Student: A phenylalanine stands out on this target, a DUF7006 family protein from Enterococcus casseliflavus, because aromatic side chains of an 80-residue minibinder cluster against it.

The target is: MIEIVNNDVFDNAEAYFEYFDKKCVELGKYERNYKVVEEIKKICGEMLEAINAITPDTFFNSVSKILGYDARLQILIEMANEFPMLSSEQVIELSRKEYKSYSKELCGYFLKDVVPHSLYFSVN

The starting binder is: MEELFRVLRRFARLILTPYREARRAGLSPEERAETTRRRAIESPAFSELYAFYVSFSGAPPSIDDFFARLEEGMREQIRE

Predicted starting complex, target first:
């Protein structure tokens, strides 16, 4: 029942990925979850690569990947927990659909409308 | 790099958590984004990310250019 323990995940990348390792152990107790576990591990690997690739030249690309992969992980776990009757393939497919919805709304309205107000209010 | 990760996670949580809560409450994608947008306007998360980049790069773009580039990168993520 418990959601992600958010404070434990925030402190550093090591703790973050340990949390998902523990989630994979829990999910992996049941064969029906094996593809969800594989997907989590794949995303974590790609996310770690993006973190390690960060330089001033790659900043925007790497940050975008890190933010996207984090959202994909959180949504995937939520869908797996919320829909235990679905197969791993269905959970993964649903999670990608939800991620696209989240990303479309975030990119379309959110960054263009929110950023100017927030930055000018905070900085000055 | 721990500082950057912390800032990025804080930014992501500020946006993603309210969006997911709104979904559970039955709101449409547009309504979820609006609720999240209202909360994000009051947060320093965007200025923290920009300030980190200013310190990281040493030759900062304008604020508008920075977030236009970030938006472009995020659009690439959802092209698939």
């Amino acid at each position: 029942m418990i959601e992600i323990v958010n404070n434990d995940v925030f402190d550093n990348a090591e703790a973050y990925f340990e949390y998902f390792d523990k989630k994979c152990v829990e999910l992996g107790k049941y064969e029906r979850n094996y593809k969800v576990v594989e997907e989590i591990k794949k995303i974590c690997g790609e996310m770690l690569e993006a973190i390690n690739a960060i330089t001033p030249d790659t900043f925007f690309n790497s940050v975008s990947k890190i933010l996207g992969y984090d959202a994909r992980l959180q949504i995937l776990i939520e869908m797996a927990n919320e829909f235990p009757m679905l197969s791993s393939e269905q959970v993964i497919e649903l999670s990608r659909k939800e991620y696209k919805s989240y990303s479309k709304e975030l990119c379309g309205y959110f960054l263009k409308d929110v950023v100017p107000h927030s930055l000018y209010f905070s900085v000055n | 790099m721990e500082e950057l990760f912390r800032v990025l996670r804080r930014f992501a949580r500020l946006i993603l958590t309210p969006y997911r809560e709104a979904r559970r409450a039955g709101l449409s994608p547009e309504e979820r984004a609006e609720t999240t947008r209202r909360r994000a306007i009051e947060s320093p998360a965007f200025s923290e990310l920009y300030a980190f980049y200013v310190s990281f790069s040493g030759a900062p773009p304008s604020i508008d250019d920075f977030f236009a580039r970030l938006e472009e990168g995020m659009r690439e993520q959802i092209r698939e």

Tutor: That is the target's Phe59, which meets the binder's third helix. The binder's first helix runs from the target's Tyr16 past Leu67 to Glu78. All structures here are predicted, and every change in binding is computed rather than measured. Each design is compared with the reference, the best binder so far.

Student: With R37F, is the binder stronger or weaker?

Tutor: Neither; predicted binding is comparable, so the reference stays. In the binder's second helix, Arg37 lies against the target's Phe110 and Val114 and forms a salt bridge with Asp113. Phenylalanine trades these for the target's Leu106, perhaps an even exchange.

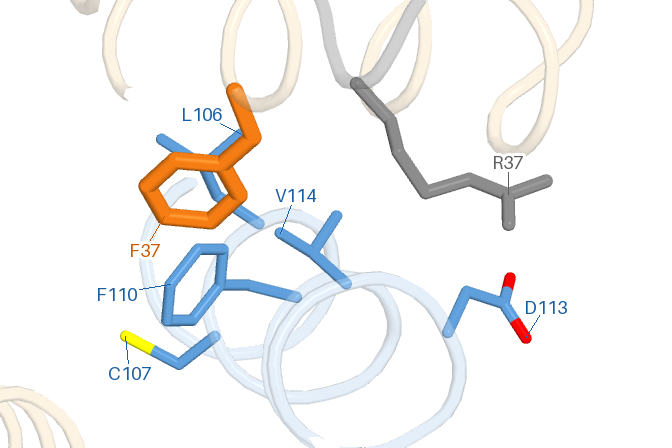
R37F near the target's Leu106, Phe110 and Asp113, with the old side chain gray, the new one orange and target residues blue. These views use one predicted model apiece and draw its polar contacts as dashes; the text counts only contacts that most of the models share.

Student: Would A33P outcompete the reference for the target?

Tutor: Yes, plausibly, by the prediction, and it becomes the reference. Ala33 touches the target's Glu105, while proline has no steady contact. Elsewhere, the binder's Tyr19 gains a hydrogen bond to the target's Glu98, and the binder's Arg23 loses salt bridges. Proline near the start of the second helix may help by restricting the backbone.

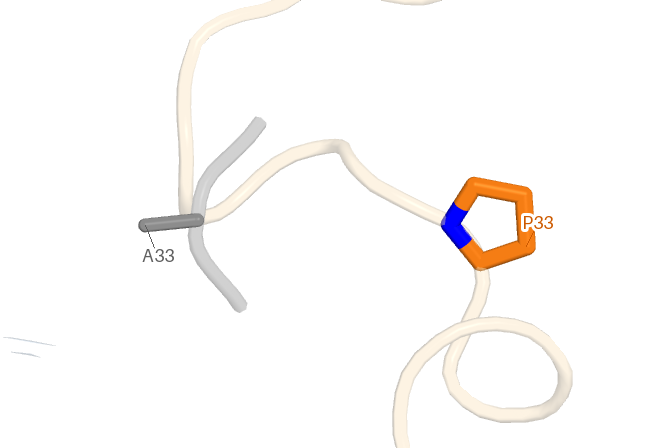
A33P, with the old binder laid onto the new pose and no target residue close enough to draw.

Student: Does the binder bind better with L4R?

Tutor: No, it is predicted to bind worse. Leu4, in the first helix, rests on the target's Ile54 and Phe59. Arginine instead hydrogen-bonds to the backbone of the target's Ile51, probably poor compensation for leaving a greasy patch.

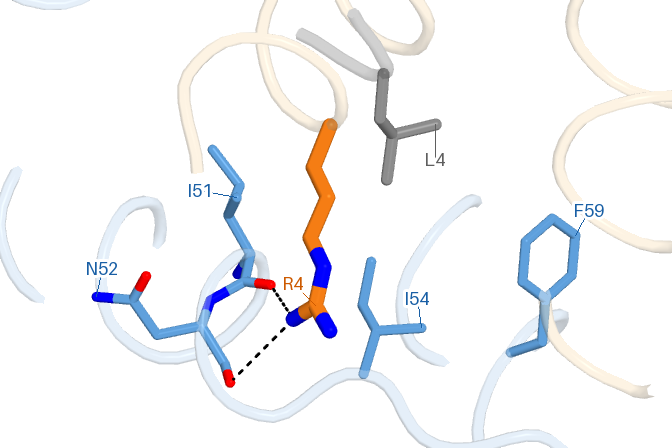
L4R near the target's Ile51, Ile54 and Phe59.

Student: Would R69K tighten or loosen the grip?

Tutor: Tighten it, in the model, so we keep it. Both side chains lie against the target's Phe60 from the fourth helix, so the local contact explains little. The gain may come from the binder's Leu16, which now reaches the target's Leu67, Leu106 and Phe110.

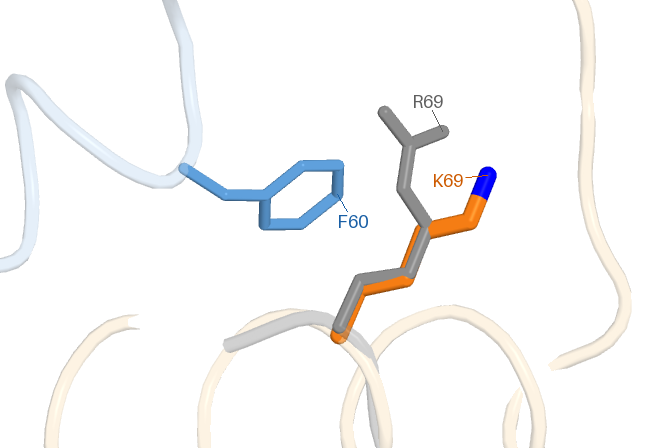
R69K beside the target's Phe60.

Student: Does F11Y/I63R/D64E leave the target bound more firmly?

Tutor: No, far less firmly, as predicted. Tyr11 keeps the target's Leu67 but loses Phe110, and binder positions 63 and 64 have no steady contact before or after. The pose shifts, and the binder's Leu16 leaves the target's Leu67 and Leu106. No single replacement can be blamed.

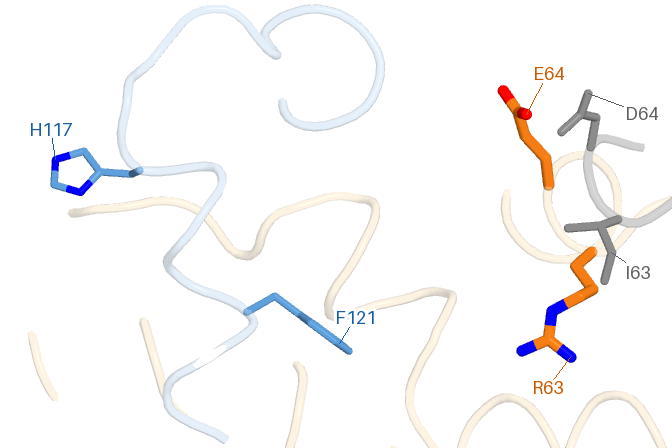
I63R/D64E with the target's His117 and Phe121.

Student: Would you call the binder stronger or weaker with E71Q?

Tutor: Weaker, by the prediction. Glutamate and glutamine both touch the target's Leu111, so removing the charge changes little visible there. The binder's Leu16 loses the target's Leu67, Leu106 and Phe110, which may matter more.

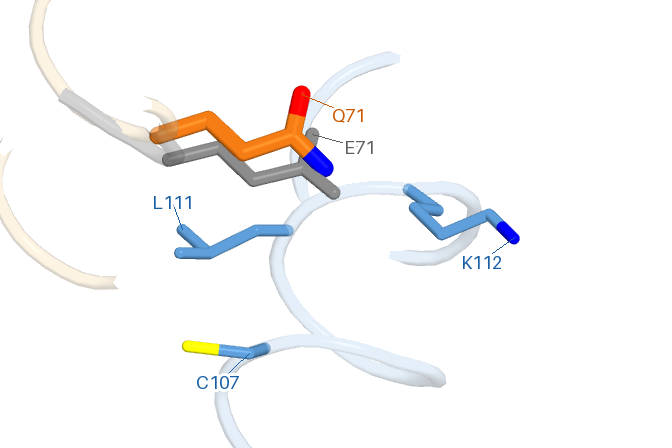
E71Q near the target's Cys107, Leu111 and Lys112.

Student: Would R37F, made on the present reference, outcompete it?

Tutor: No, this time it is expected to lose. Arg37 now only grazes the target's Asp113 and Val114. Phenylalanine reaches the target's Leu106 and Tyr109, but the pose shifts and the binder's Leu16 loses Leu67 and Leu106. A new contact can apparently cost existing ones.

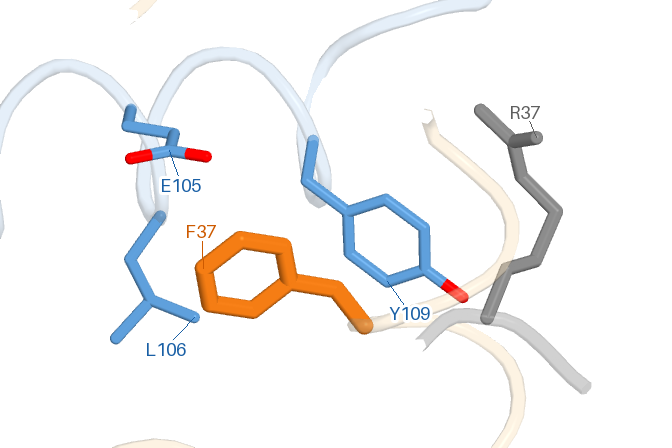
R37F near the target's Leu106 and Tyr109, with the old binder laid onto the new pose.

Student: Is binding better with S47M/F66W/Q77H?

Tutor: No, far worse in the prediction, which cannot place the binder reliably. In the reference, Ser47 has no steady contact, Phe66 sits against the target's Phe59 and Phe60, and Gln77 touches the target's Ser64 and Lys65 while hydrogen-bonding to Asn61. Bulkier rings might crowd these spots, but the cause is unresolved.

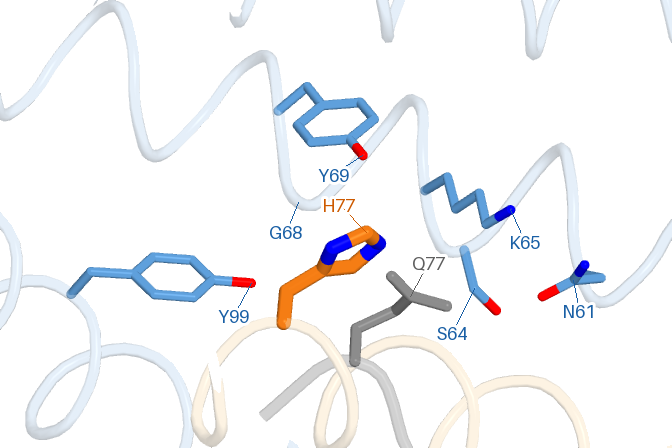
Q77H near the target's Asn61, Ser64 and Lys65.

Student: Does E2L/F5Y/T36W tighten or loosen the hold?

Tutor: It loosens the modelled hold greatly. Binder positions 2 and 36 have little contact either way. Phe5, in the first helix, nestles among the target's Asp11, Asn12, Ala13, Tyr16, Phe17 and Ile51, and tyrosine loses the last two. Its hydroxyl may suit that nonpolar recess poorly, though the replacement is not isolated.

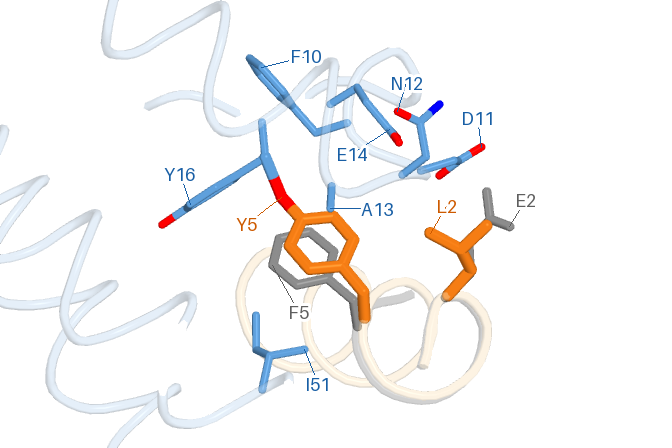
F5Y/E2L near the target's Asn12, Ala13, Tyr16 and Ile51.

Student: I'm curious whether F5N/Y19T/I63H holds the target more firmly.

Tutor: No, the predicted hold is far weaker, and the pose shifts. Asn5 retains only the target's Ala13 and Ile51. Tyr19 spans the target's Tyr102, Glu105, Leu106 and Tyr109, whereas threonine reaches just Tyr102. Binder position 63 still has no steady contact. Losing both rings probably strips away packing, although their shares are unknown.

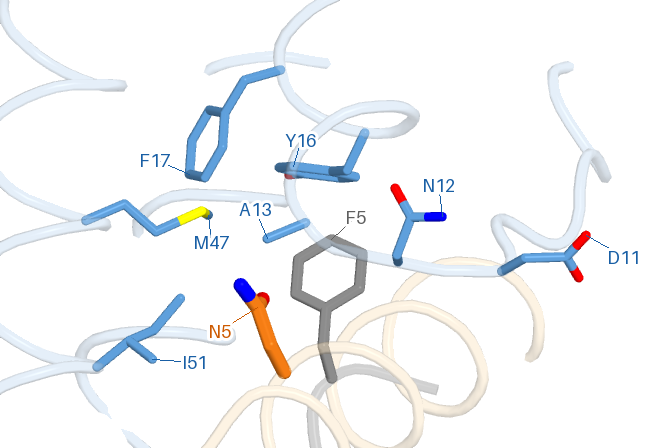
F5N among the target's Ala13, Tyr16, Phe17 and Ile51.

Student: Is the result of Y19F/E71Q/I78A stronger or weaker?

Tutor: Stronger, as computed, and this becomes the reference. Phe19 keeps the target's Tyr102, Glu105 and Leu106, giving up Tyr109 and a hydrogen bond to Glu105. Gln71 adds a hydrogen bond to the backbone of the target's Leu111. Ile78 rests on the target's Ser103 and Lys104, while alanine only brushes that region. The binder's Arg9 also gains a salt bridge with the target's Asp11. E71Q alone fares worse, so the credit belongs to the combination.

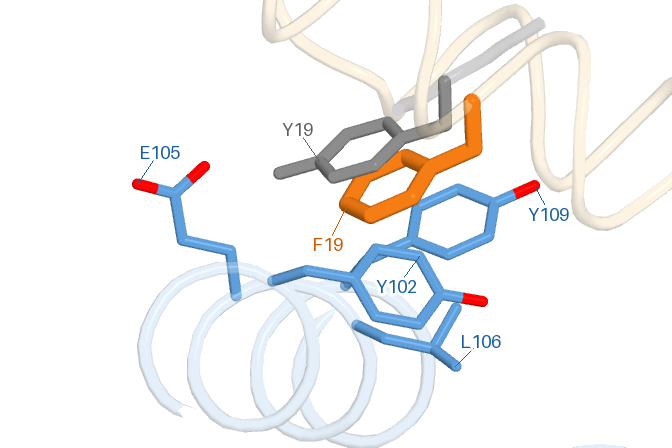
Y19F against the target's Tyr102, Glu105, Leu106 and Tyr109.

Student: Would F5M beat the reference for the target?

Tutor: No, it is expected to lose badly. Methionine keeps the target's Ala13, Tyr16 and Ile51 but loses Asp11, Asn12 and Phe17, and the binder's Arg9 loses its salt bridges. This lone replacement suggests that hydrophobicity is not enough, and that the recess suits phenylalanine's flat ring.

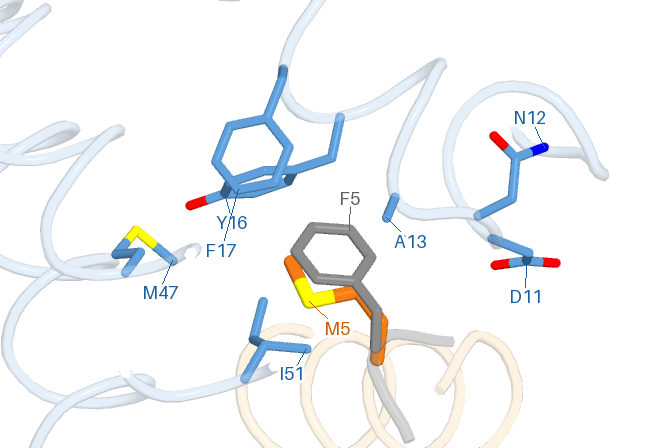
F5M among the target's Ala13, Tyr16, Phe17 and Ile51.

Student: Does Q77L make it bind better?

Tutor: No, predicted binding is worse. Near the end of the fourth helix, Gln77 touches the target's Ser64 and Lys65, and leucine keeps only Ser64. An amide may suit these polar neighbours better. The binder's Arg9 also loses its bridge to the target's Asp11.

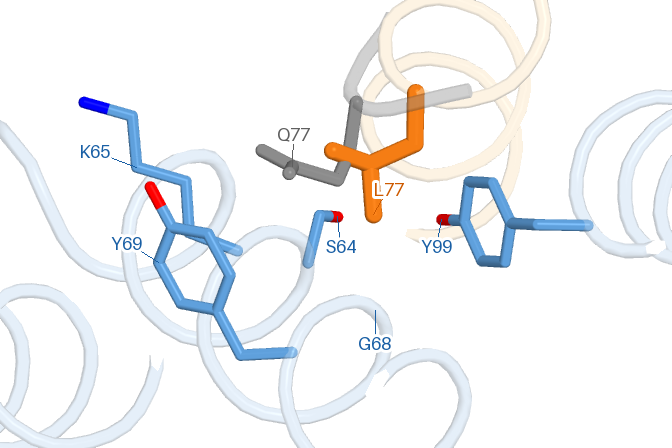
Q77L near the target's Ser64 and Lys65.

Student: Would L8I tighten or loosen the grip?

Tutor: Neither, in the prediction, and the reference stays. Both isomers contact the target's Val63, Ile66 and Leu67 from the first helix, so this hydrophobic patch seems to accept either branching.

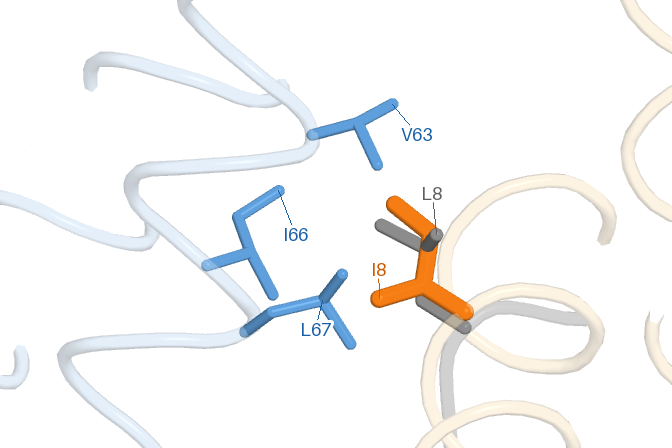
L8I against the target's Val63, Ile66 and Leu67.

Student: Is the target held more firmly with I15L/G73A/Q77L?

Tutor: No, less firmly, as modelled. Leu15 reaches the target's Leu106 and Phe110, where isoleucine has no steady contact. Ala73 keeps glycine's backbone hydrogen bond to the target's Ser64 and adds Phe60. Leu77 leaves the target's Ser64 and Lys65 for Tyr99 and Leu106. Meanwhile, the binder's Phe5 loses the target's Phe17, and the binder's Leu8 loses Leu67, possibly outweighing the gains.

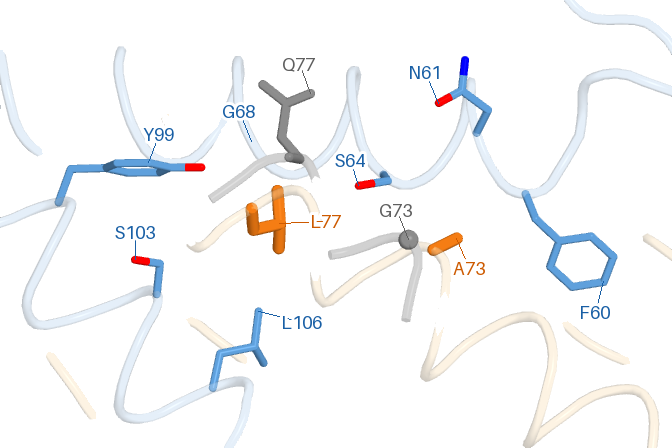
Q77L/G73A near the target's Phe60, Ser64, Tyr99 and Leu106.

Student: Does E21R/R32I/Q71N give a stronger or weaker binder?

Tutor: Neither; computed binding is similar, so the reference stays. Binder position 21 only skims the target either way, and loop position 32 has no steady contact. Asn71 still touches the target's Leu111, but its hydrogen bond moves from that backbone to Cys107's, so a shorter amide may serve here.

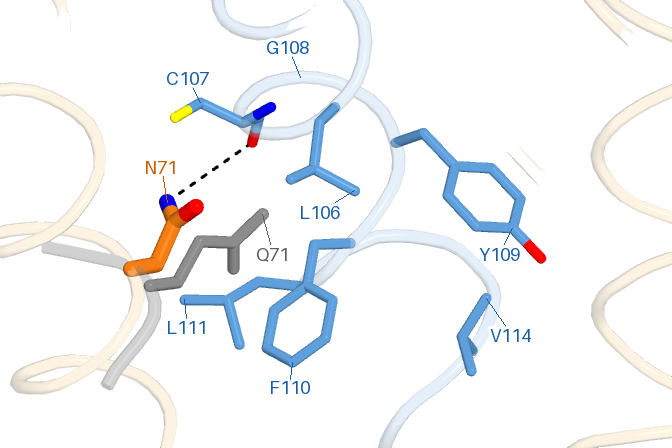
Q71N near the target's Cys107 and Leu111.

Student: Would T36F outcompete the reference?

Tutor: Plausibly not; the predictions look evenly matched, and the reference stays. Thr36, in the second helix, has no steady contact, while phenylalanine reaches the target's Val114. That peripheral contact may bury too little to matter.

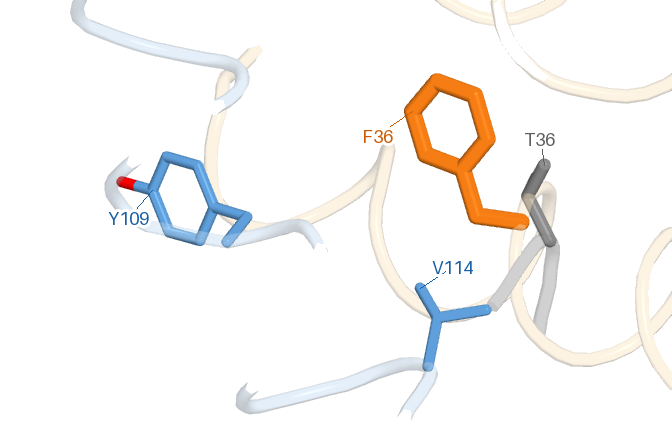
T36F near the target's Tyr109 and Val114.

Student: Which design is best overall, and what does this target want?

Tutor: The best carries Y19F/A33P/R69K/E71Q/I78A. It is predicted to bind far better than the start, with a confidently modelled interface.

Its sequence is: MEELFRVLRRFARLILTPFREARRAGLSPEERPETTRRRAIESPAFSELYAFYVSFSGAPPSIDDFFAKLQEGMREQARE

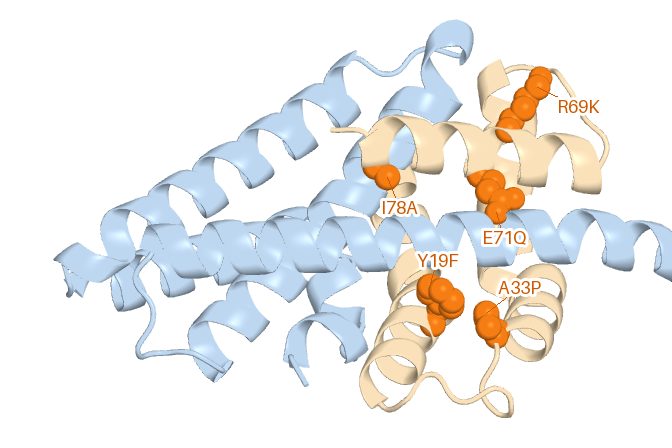
The final complex, with the target pale blue, the binder pale orange and side chains that differ from the start as orange spheres.

Tutor: The predictions favor a well-fitted nonpolar face on the binder's first helix: phenylalanine at 5, leucine at 4, and leucine or isoleucine at 8. The best design also sets Leu16 on the target's Leu67 and Leu106, Phe19 on its Tyr102, and third-helix aromatics around its Phe59. Binder arginines 9, 20, 23 and 24 pair with target acids, though they are never replaced.

The predictions also favor proline at binder position 33, lysine at 69 and glutamine at 77, with an amide at 71 favored only alongside other replacements. They argue against arginine at 4, leucine at 77, giving up Phe5, and adding hydrophobic contacts at the expense of the first helix's packing.